Interviewer: The target is a winged helix-turn-helix transcriptional regulator from bacteria. Target sequence: MKREPPSPIPLARLLALAYRQLIDELHVRLAALGYADVRPAFGYVLLALREQPTTGADIALLLGVTKQAASKLIDVMERGGYVRRKAHGNDARAKTIAITARGRKVLVTVESIYRGLEVEWADATSKERMEALRADLRTVVEVAHGGQLPAVRPTR
The binder is a 74-residue minibinder. Starting sequence: MSKEEIKKEILEIAADSDDLVDELEDNSEAMSLYYKHSMYLNAKGELYGSSDFEGSEEKIKKGKEAIEELKKYL

This is the structural model for those sequences.
């Protein structure tokens, strides 16, 4: 029985499915390693704090959210032990947010899980094809952004 | 090395790395070095992946070297 083949699924839809699969598996493996309370937004905050402490206002700007929403996220992260608030001199209103040892560990643990997941994808395809995929995705993004890879930020 | 030996070495390096982060978390130079070598210092998340451990002996060697570099900050 031959029928006209259906149109290929749009690539954007495949990318969304693939991203969801990676994120879902990341959270499963994070839970197994003692990081069950990690949320996707933690990664963006921790990446920013890796270089230096910053303020809640700068975190709000980074994430594209209100200061109130950023403060609530920081509260959750502090209760989980991933960040701490530090007083800036004697002005409690000018608190700096700093990454903790647990925050540093979870950040590099996330990266190691992604490397493992990419190896699993390479087993289903090939190491060569995975490297070509990475290069092609990078090229498409860089072309759209003046030849540079933009900063990774939360989805809009 | 056997797969079991590779897994043991990776877990030991990650545990040693975690201990050093606890001791050195306020040392910005040490933490910069930690991030620079993080793929060798913490590879435990890769243990869920494929049974193919190609290149793991070199990764273990570099991980042990990075541990020794971090210890200089104690």
């Amino acid at each position: 029985m031959k029928r006209e083949p259906p149109s290929p699924i749009p690539l954007a839809r495949l990318l969304a499915l693939a991203y969801r699969q990676l994120i879902d598996e990341l959270h499963v493996r994070l839970a197994a390693l003692g990081y069950a309370d990690v949320r996707p937004a933690f990664g963006y905050v921790l990446l920013a704090l890796r270089e230096q402490p910053t303020t809640g206002a700068d975190i709000a700007l980074l994430l594209g959210v209100t200061k109130q929403a950023a403060s609530k996220l920081i509260d959750v992260m502090e209760r989980g032990g991933y960040v701490r608030r530090k007083a800036h001199g004697n002005d409690a209103r000018a608190k700096t947010i700093a990454i903790t040892a647990r925050g540093r560990k979870v950040l590099v643990t996330v990266e190691s899980i992604y490397r493992g997941l990419e190896v699993e994808w390479a087993d289903a395809t090939s190491k060569e094809r995975m490297e070509a995929l990475r290069a092609d995705l990078r090229t498409v993004v860089e072309v759209a952004h003046g030849g540079q890879l933009p900063a990774v930020r939360p989805t809009r | 090395m056997s797969k079991e030996e590779i897994k043991k070495e990776i877990l030991e390096i990650a545990a040693d790395s975690d201990d050093l982060v606890d001791e050195l978390e306020d040392n910005s130079e040490a933490m910069s070095l930690y991030y620079k070598h993080s793929m060798y210092l913490n590879a435990k998340g890769e243990l869920y992946g494929s049974s193919d451990f190609e290149g793991s002996e070199e990764k273990i060697k570099k991980g042990k070297e990075a541990i020794e570099e971090l210890k200089k900050y104690l």
The structures and every verdict on binding here come from computation, not from measurements.

Interviewer: Start with three mutations: Asp22→Leu in helix 1, plus Met31→Leu and Tyr35→Ile in helix 2. If we make them, do we lose predicted affinity?

Designer: Yes, predicted affinity falls sharply, and the starting design stands. In it, Asp22 forms a salt bridge with target Lys105, Met31 packs against target Arg104, and Tyr35 packs on target Arg50, Arg104 and Val108 while hydrogen-bonding to Arg104. With all three changed, the model finds no placement it trusts. One likely factor is that leucine has no charge to offer Lys105, but the three can't be separated.

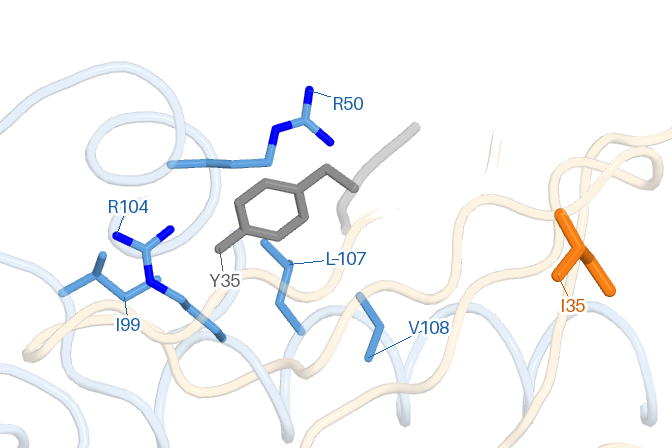
Tyr35→Ile on the binder, old side chain gray and new one orange, with target residues Arg50, Ile99, Arg104, Leu107 and Val108 in blue. Each close-up shows one of several predicted models, with close polar atoms joined by dashes; the text goes by what most predictions agree on, which may be fewer bonds.

Interviewer: How is the predicted favourability of binding affected by Ser38→Gln in helix 2 plus Gly45→Ala and Glu46→Arg in helix 3?

Designer: It goes down, by a wide margin, so none of these is kept. Ser38 packs on target Val108, the backbone of Gly45 hydrogen-bonds to target Ser112, and Glu46 packs on target Arg115 and Gly116 and pairs its charge with Arg115. The variant's pose is too uncertain to show what replaces them. Arginine at 46 would probably repel Arg115, since both are positive.

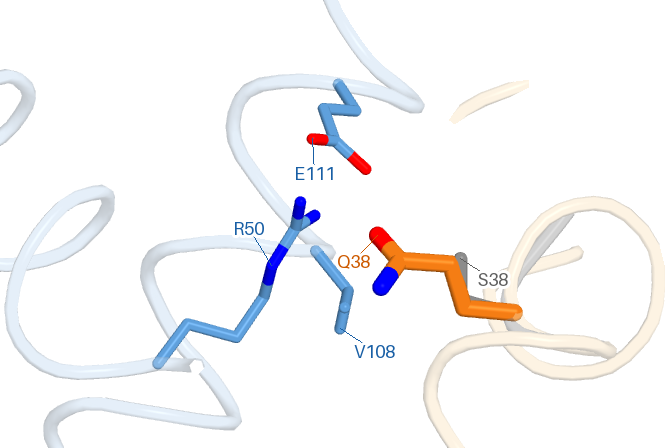
Ser38→Gln, laid onto the earlier design's pose, near target residues Arg50, Val108 and Glu111.

Interviewer: Might a candidate with Asp18→Ser and Asp22→Asn in helix 1, plus Ala43→Val in helix 3, be expected to bind more poorly?

Designer: Yes, much poorer binding is expected, and the start remains the best design so far. Asp18 packs on target Lys105, the same lysine that Asp22 holds by a salt bridge, while Ala43 only grazes target Ser112 and Arg115. The modelled complex loses its definition. Asparagine is close to aspartate in size but uncharged, so the lost charge at 22 may matter.

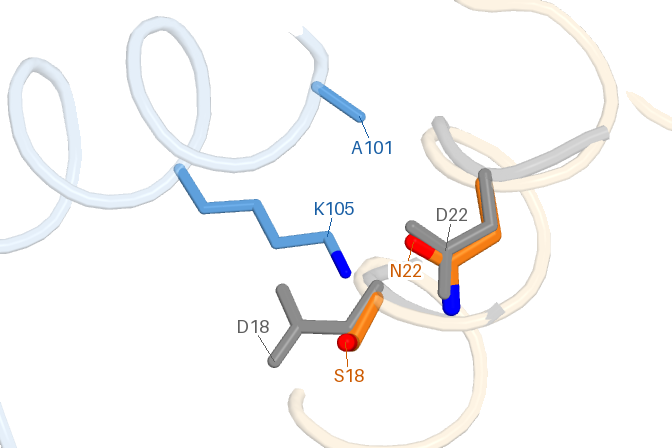
Asp18→Ser and Asp22→Asn, laid onto the earlier design's pose, with target residues Ala101 and Lys105.

Interviewer: Could you say whether Ala43→Lys plus Gly45→Lys, both in helix 3, is a favourable change for predicted binding?

Designer: Unfavourable, and strongly so; both are dropped. Ala43 has only slight contact with target Ser112 and Arg115, and Gly45 gives a backbone hydrogen bond to Ser112. No dependable arrangement emerges with the two lysines. They are long and positively charged, and probably sit poorly near Arg115, though which one does the harm is unresolved.

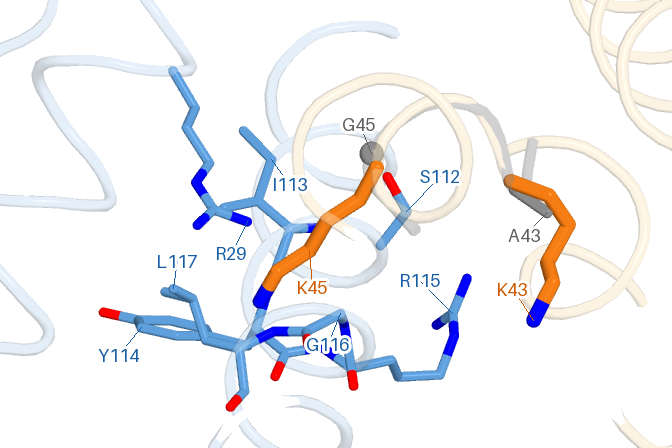
Gly45→Lys and Ala43→Lys, laid onto the earlier design's pose, around target residues Arg29, Ser112, Arg115 and Gly116.

Interviewer: Is it true that Val21→Phe in helix 1, Gly45→Lys in helix 3 and Tyr48→Gln in the loop after it would leave predicted binding unaffected?

Designer: No, binding is predicted to drop steeply, and the starting residues stay. Val21 packs on target Ala101, Arg104 and Lys105; Gly45 makes its backbone hydrogen bond to Ser112; Tyr48 packs on target Arg29 and Leu33. The new contacts can't be read with any confidence. Glutamine lacks the aromatic ring that Tyr48 lays against Arg29 and Leu33, a plausible part of the loss.

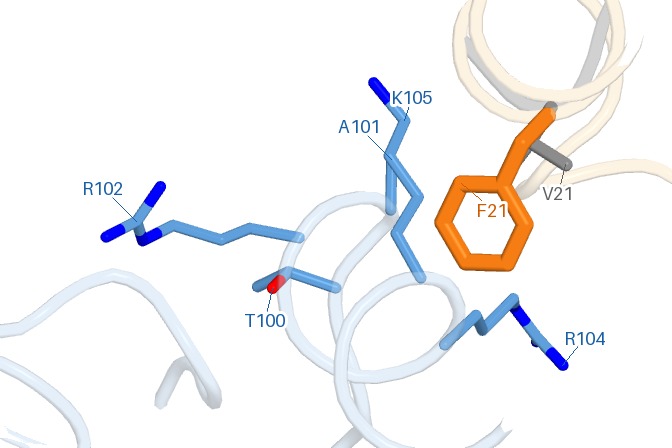
Val21→Phe, laid onto the earlier design's pose, beside target residues Thr100, Ala101, Arg104 and Lys105.

Interviewer: If we make Asp22→Gln in helix 1 plus Tyr34→Val in helix 2, do we lose predicted affinity?

Designer: Yes, a great deal of it, and neither mutation is adopted. Asp22 has the salt bridge with target Lys105, and Tyr34 packs on target Val108. The prediction no longer settles on one way of docking. Glutamine is polar but neutral, so it can't restore that salt bridge; valine also offers less surface than tyrosine.

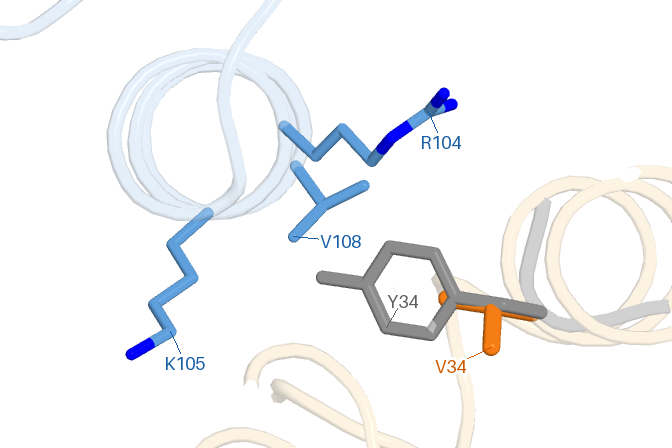
Tyr34→Val, laid onto the earlier design's pose, with target residues Arg104, Lys105 and Val108.

Interviewer: How is predicted favourability affected by Asp18→Lys in helix 1 plus Met31→Phe in helix 2?

Designer: It goes down heavily, leaving the start in place. Asp18 packs on target Lys105 and Met31 on target Arg104. What the new side chains touch is unclear, because the pose isn't reliable. Lysine at 18 probably repels Lys105. The effect of phenylalanine at 31 can't be told apart from that.

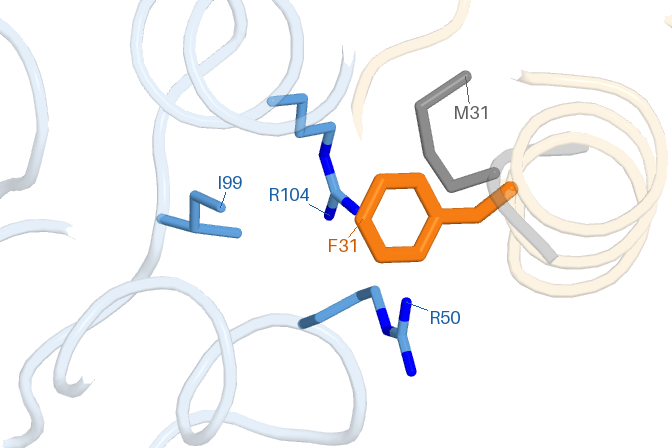
Met31→Phe, laid onto the earlier design's pose, with target residues Arg50, Ile99 and Arg104.

Interviewer: Might Asn42→Asp, in the loop before helix 3, plus Gly45→Lys be expected to give poorer binding?

Designer: Yes, far poorer binding is expected, so Asn42 and Gly45 stay. Asn42 packs on target Val108, hydrogen-bonds to target Thr109 and makes a backbone hydrogen bond to Arg115. Gly45 contributes its backbone bond to Ser112. The model can't place this candidate convincingly. Lysine is much larger than glycine and may crowd the site, but the aspartate could equally be at fault.

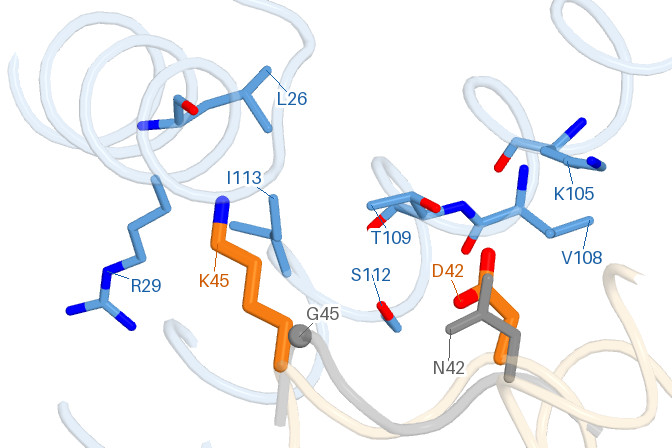
Asn42→Asp and Gly45→Lys, laid onto the earlier design's pose, near target residues Arg29, Val108, Thr109 and Ser112.

Interviewer: Could you say whether Asp18→Leu in helix 1, with Tyr48→Glu and Gly49→Lys in the loop after helix 3, is predicted to be favourable?

Designer: Unfavourable, by a large margin, and all three are discarded. Asp18 packs on target Lys105, Tyr48 on target Arg29 and Leu33, and Gly49 lightly meets target Arg29, Gly116 and Glu120. The interface can't be modelled with confidence. Glutamate could attract Arg29 but gives Leu33 little nonpolar surface, which may count against it.

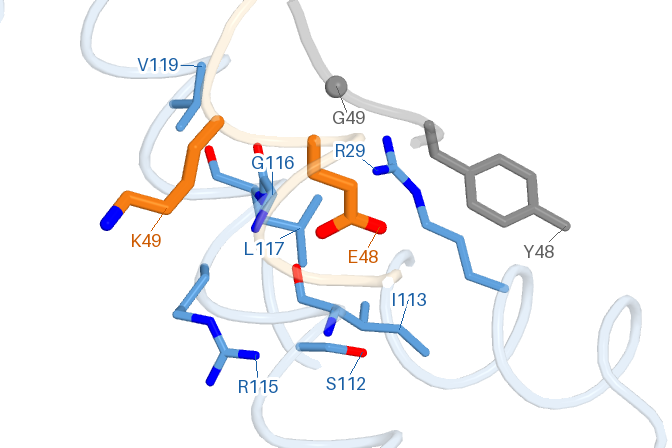
Tyr48→Glu and Gly49→Lys, laid onto the earlier design's pose, with target residues Arg29, Arg115, Gly116 and Val119.

Interviewer: Is it true that Met39→Gln in helix 2 plus Tyr48→Trp would leave predicted binding unaffected?

Designer: No, binding is predicted to rise, and both mutations carry forward. Residue 39 has only a marginal contact with target Arg115 before and after. Trp48 still packs on Arg29 and Leu33 and now reaches target Ala32 too. Tryptophan's larger aromatic surface probably helps, although glutamine came with it.

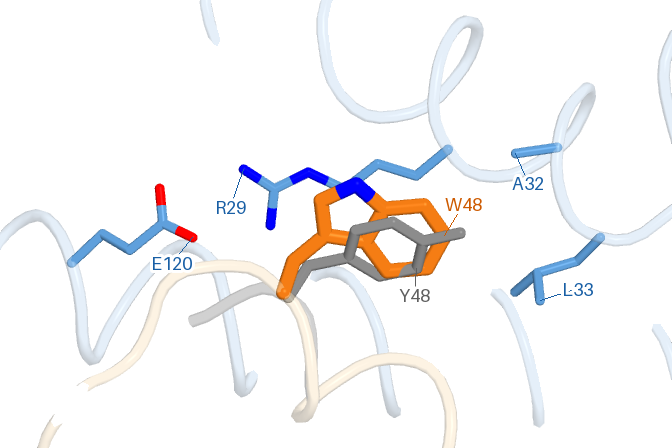
Tyr48→Trp with target residues Arg29, Ala32, Leu33 and Glu120.

Interviewer: On that new background, if we make Glu25→Ser in the loop after helix 1, Ser28→Asp in helix 2 and Ala43→Gln in helix 3, do we lose predicted affinity?

Designer: No, we gain it, and this becomes the best design so far. Glu25 packs on target Ala101 and its side chain hydrogen-bonds to that residue's backbone. Ser25 keeps the packing and instead hydrogen-bonds to Arg104, through both its backbone and its side chain. Residue 28 has no lasting target contact either way, and residue 43 still only brushes Ser112. The new bonds to Arg104 may explain the gain, but no candidate tests Ser25 alone.

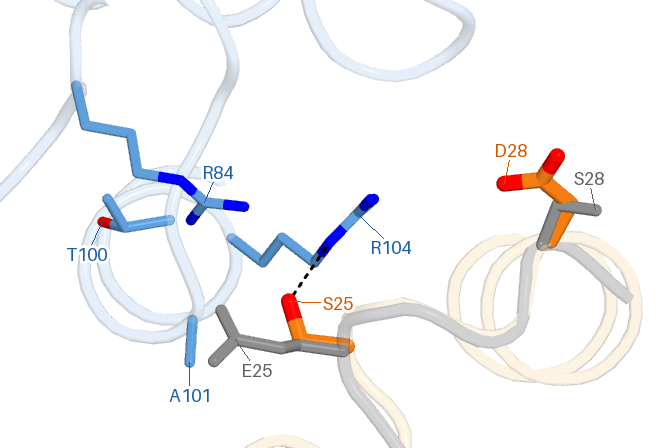
Glu25→Ser and Ser28→Asp with target residues Arg84, Thr100, Ala101 and Arg104.

Interviewer: How is predicted favourability affected by Asp18→Glu in helix 1, Asn42→Lys in the loop before helix 3 and Ser50→Ala in the loop after it?

Designer: It goes down severely, so the previous design holds. Asp18 packs on target Lys105, Asn42 makes its packing and hydrogen bonds with Val108, Thr109 and Arg115, and Ser50 lightly touches target Asp123. The altered complex has no trustworthy geometry. Glu18 keeps the negative charge, so charge loss there can't be the reason; Lys42 does add a positive charge near Arg115, which may hurt.

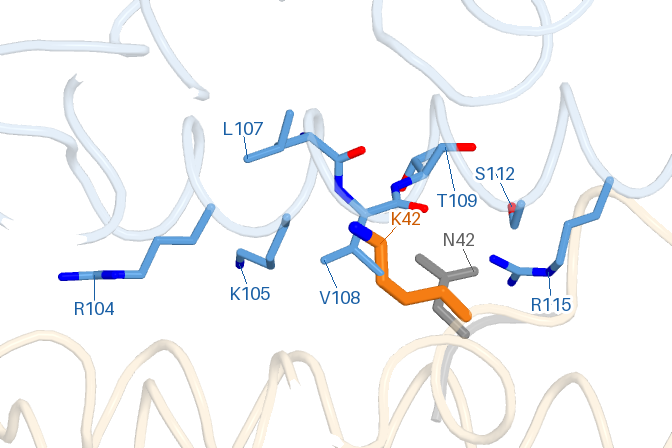
Asn42→Lys, laid onto the earlier design's pose, with target residues Val108, Thr109, Ser112 and Arg115.

Interviewer: Might Ile13→Val and Ala15→Lys in helix 1, plus Lys44→Tyr in helix 3, be expected to bind more poorly?

Designer: No, it should bind better, and all three are carried forward. Residues 13 and 15 have no steady target contact before or after. Lys44 skims target Leu33, Thr109 and Ser112, whereas Tyr44 packs on Leu33 and adds a backbone hydrogen bond to Ser112. Asn42 also gains a backbone bond to Ser112, while Glu46 loses its packing and salt bridge with Arg115. Tyrosine's aromatic surface probably suits Leu33 and may outweigh that loss.

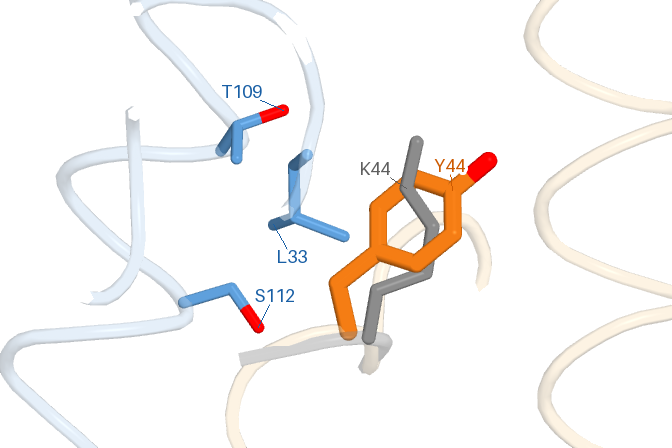
Lys44→Tyr with target residues Leu33, Thr109 and Ser112.

Interviewer: Could you say whether Val21→Ile in helix 1, Gln39→Tyr in helix 2 and Tyr44→Lys in helix 3 is predicted to be favourable?

Designer: Unfavourable, with a large loss, so Val21, Gln39 and Tyr44 remain. Yet the contacts look healthy: Ile21 still packs on Ala101, Arg104 and Lys105; Tyr39 packs on Arg115 and adds a backbone hydrogen bond to it; Lys44 keeps both the Leu33 packing and the Ser112 bond. The contacts don't explain this result.

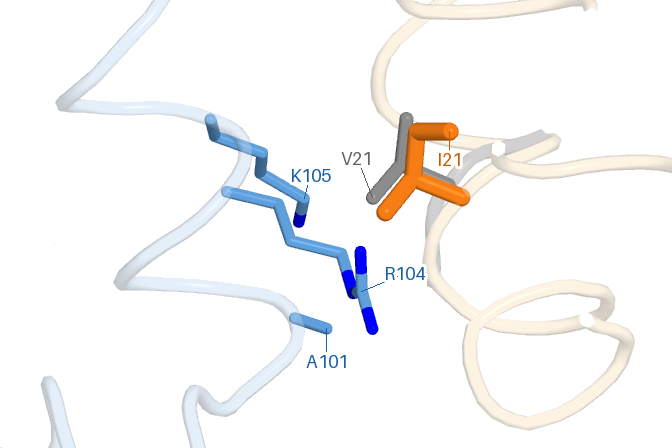
Val21→Ile with target residues Ala101, Arg104 and Lys105.

Interviewer: Is it true that Asp18→Tyr and Val21→Phe in helix 1, plus Tyr34→Phe in helix 2, would leave predicted binding unaffected?

Designer: No, binding is predicted to drop drastically, and none is retained. Asp18 packs on Lys105, Val21 on Ala101, Arg104 and Lys105, and Tyr34 on Val108. The model can't commit to a bound arrangement. Two bulky aromatics in helix 1 may crowd the target, but Tyr34→Phe could contribute as well.

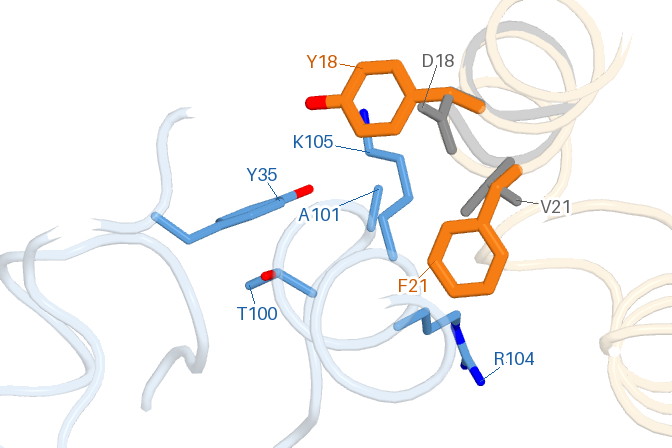
Val21→Phe and Asp18→Tyr, laid onto the earlier design's pose, with target residues Thr100, Ala101, Arg104 and Lys105.

Interviewer: If we make Asp22→Ile in helix 1, Ser25→Lys in the following loop and Tyr34→Gln in helix 2, do we lose predicted affinity?

Designer: Yes, very substantially, and the best design so far is unchanged. Asp22 holds Lys105 by a salt bridge, Ser25 packs on Ala101 and hydrogen-bonds to its backbone and to Arg104, and Tyr34 packs on Val108. Once again the binding mode is left unresolved. Lys25 probably repels Arg104, and Ile22 can't pair with Lys105.

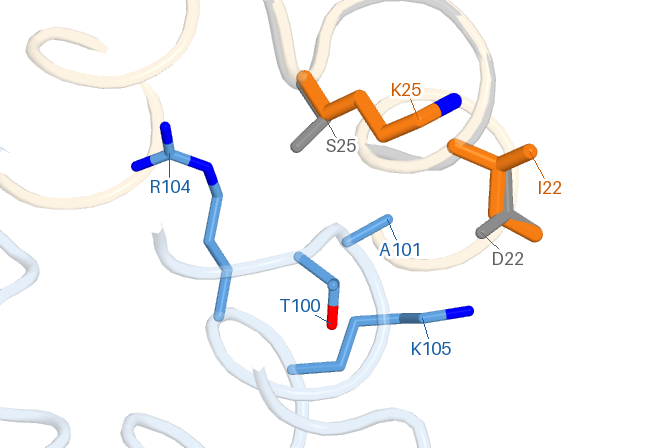
Ser25→Lys and Asp22→Ile, laid onto the earlier design's pose, with target residues Thr100, Ala101, Arg104 and Lys105.

Interviewer: Which design finishes as the best?

Designer: The one that took on Ile13→Val, Ala15→Lys and Lys44→Tyr, on top of Met39→Gln, Tyr48→Trp, Glu25→Ser, Ser28→Asp and Ala43→Gln. It is predicted to bind far better than the start.
Final sequence: MSKEEIKKEILEVAKDSDDLVDELSDNDEAMSLYYKHSQYLNQYGELWGSSDFEGSEEKIKKGKEAIEELKKYL

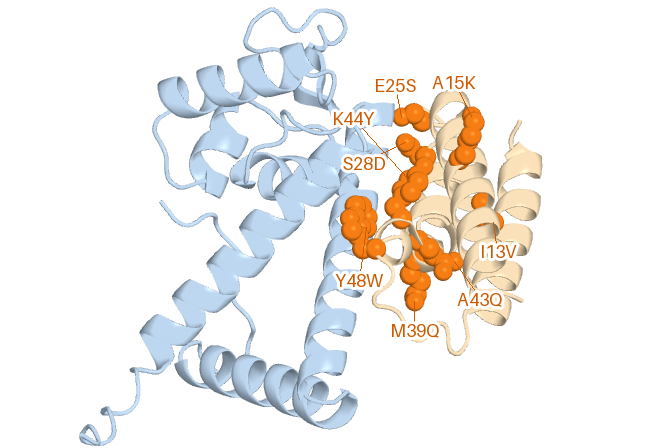
The whole final complex, target pale blue and binder pale orange, with the side chains that differ from the start as orange spheres.

Interviewer: So what does this target want from a binder?

Designer: The predictions favor an acidic residue at 22 to pair with target Lys105; every neutral replacement tried there comes with a large loss. Asp18 is also best left alone, though charge isn't the whole story. They favor compact Val21, a small polar Ser25 beside Arg104, and the original Met31, Tyr34, Tyr35 and Ser38 along helix 2. Near Ser112, they favor neutral Asn42 and small Gly45, whose backbones both bond to that serine. Against Leu33, they favor aromatics: Tyr44, and Trp48, which also covers Arg29. The things to avoid are added positive charge facing Lys105, Arg104 or Arg115, and bulk at 45. Since mutations always came in groups, these are leanings for each position, not proofs, and good contacts alone don't guarantee a good prediction.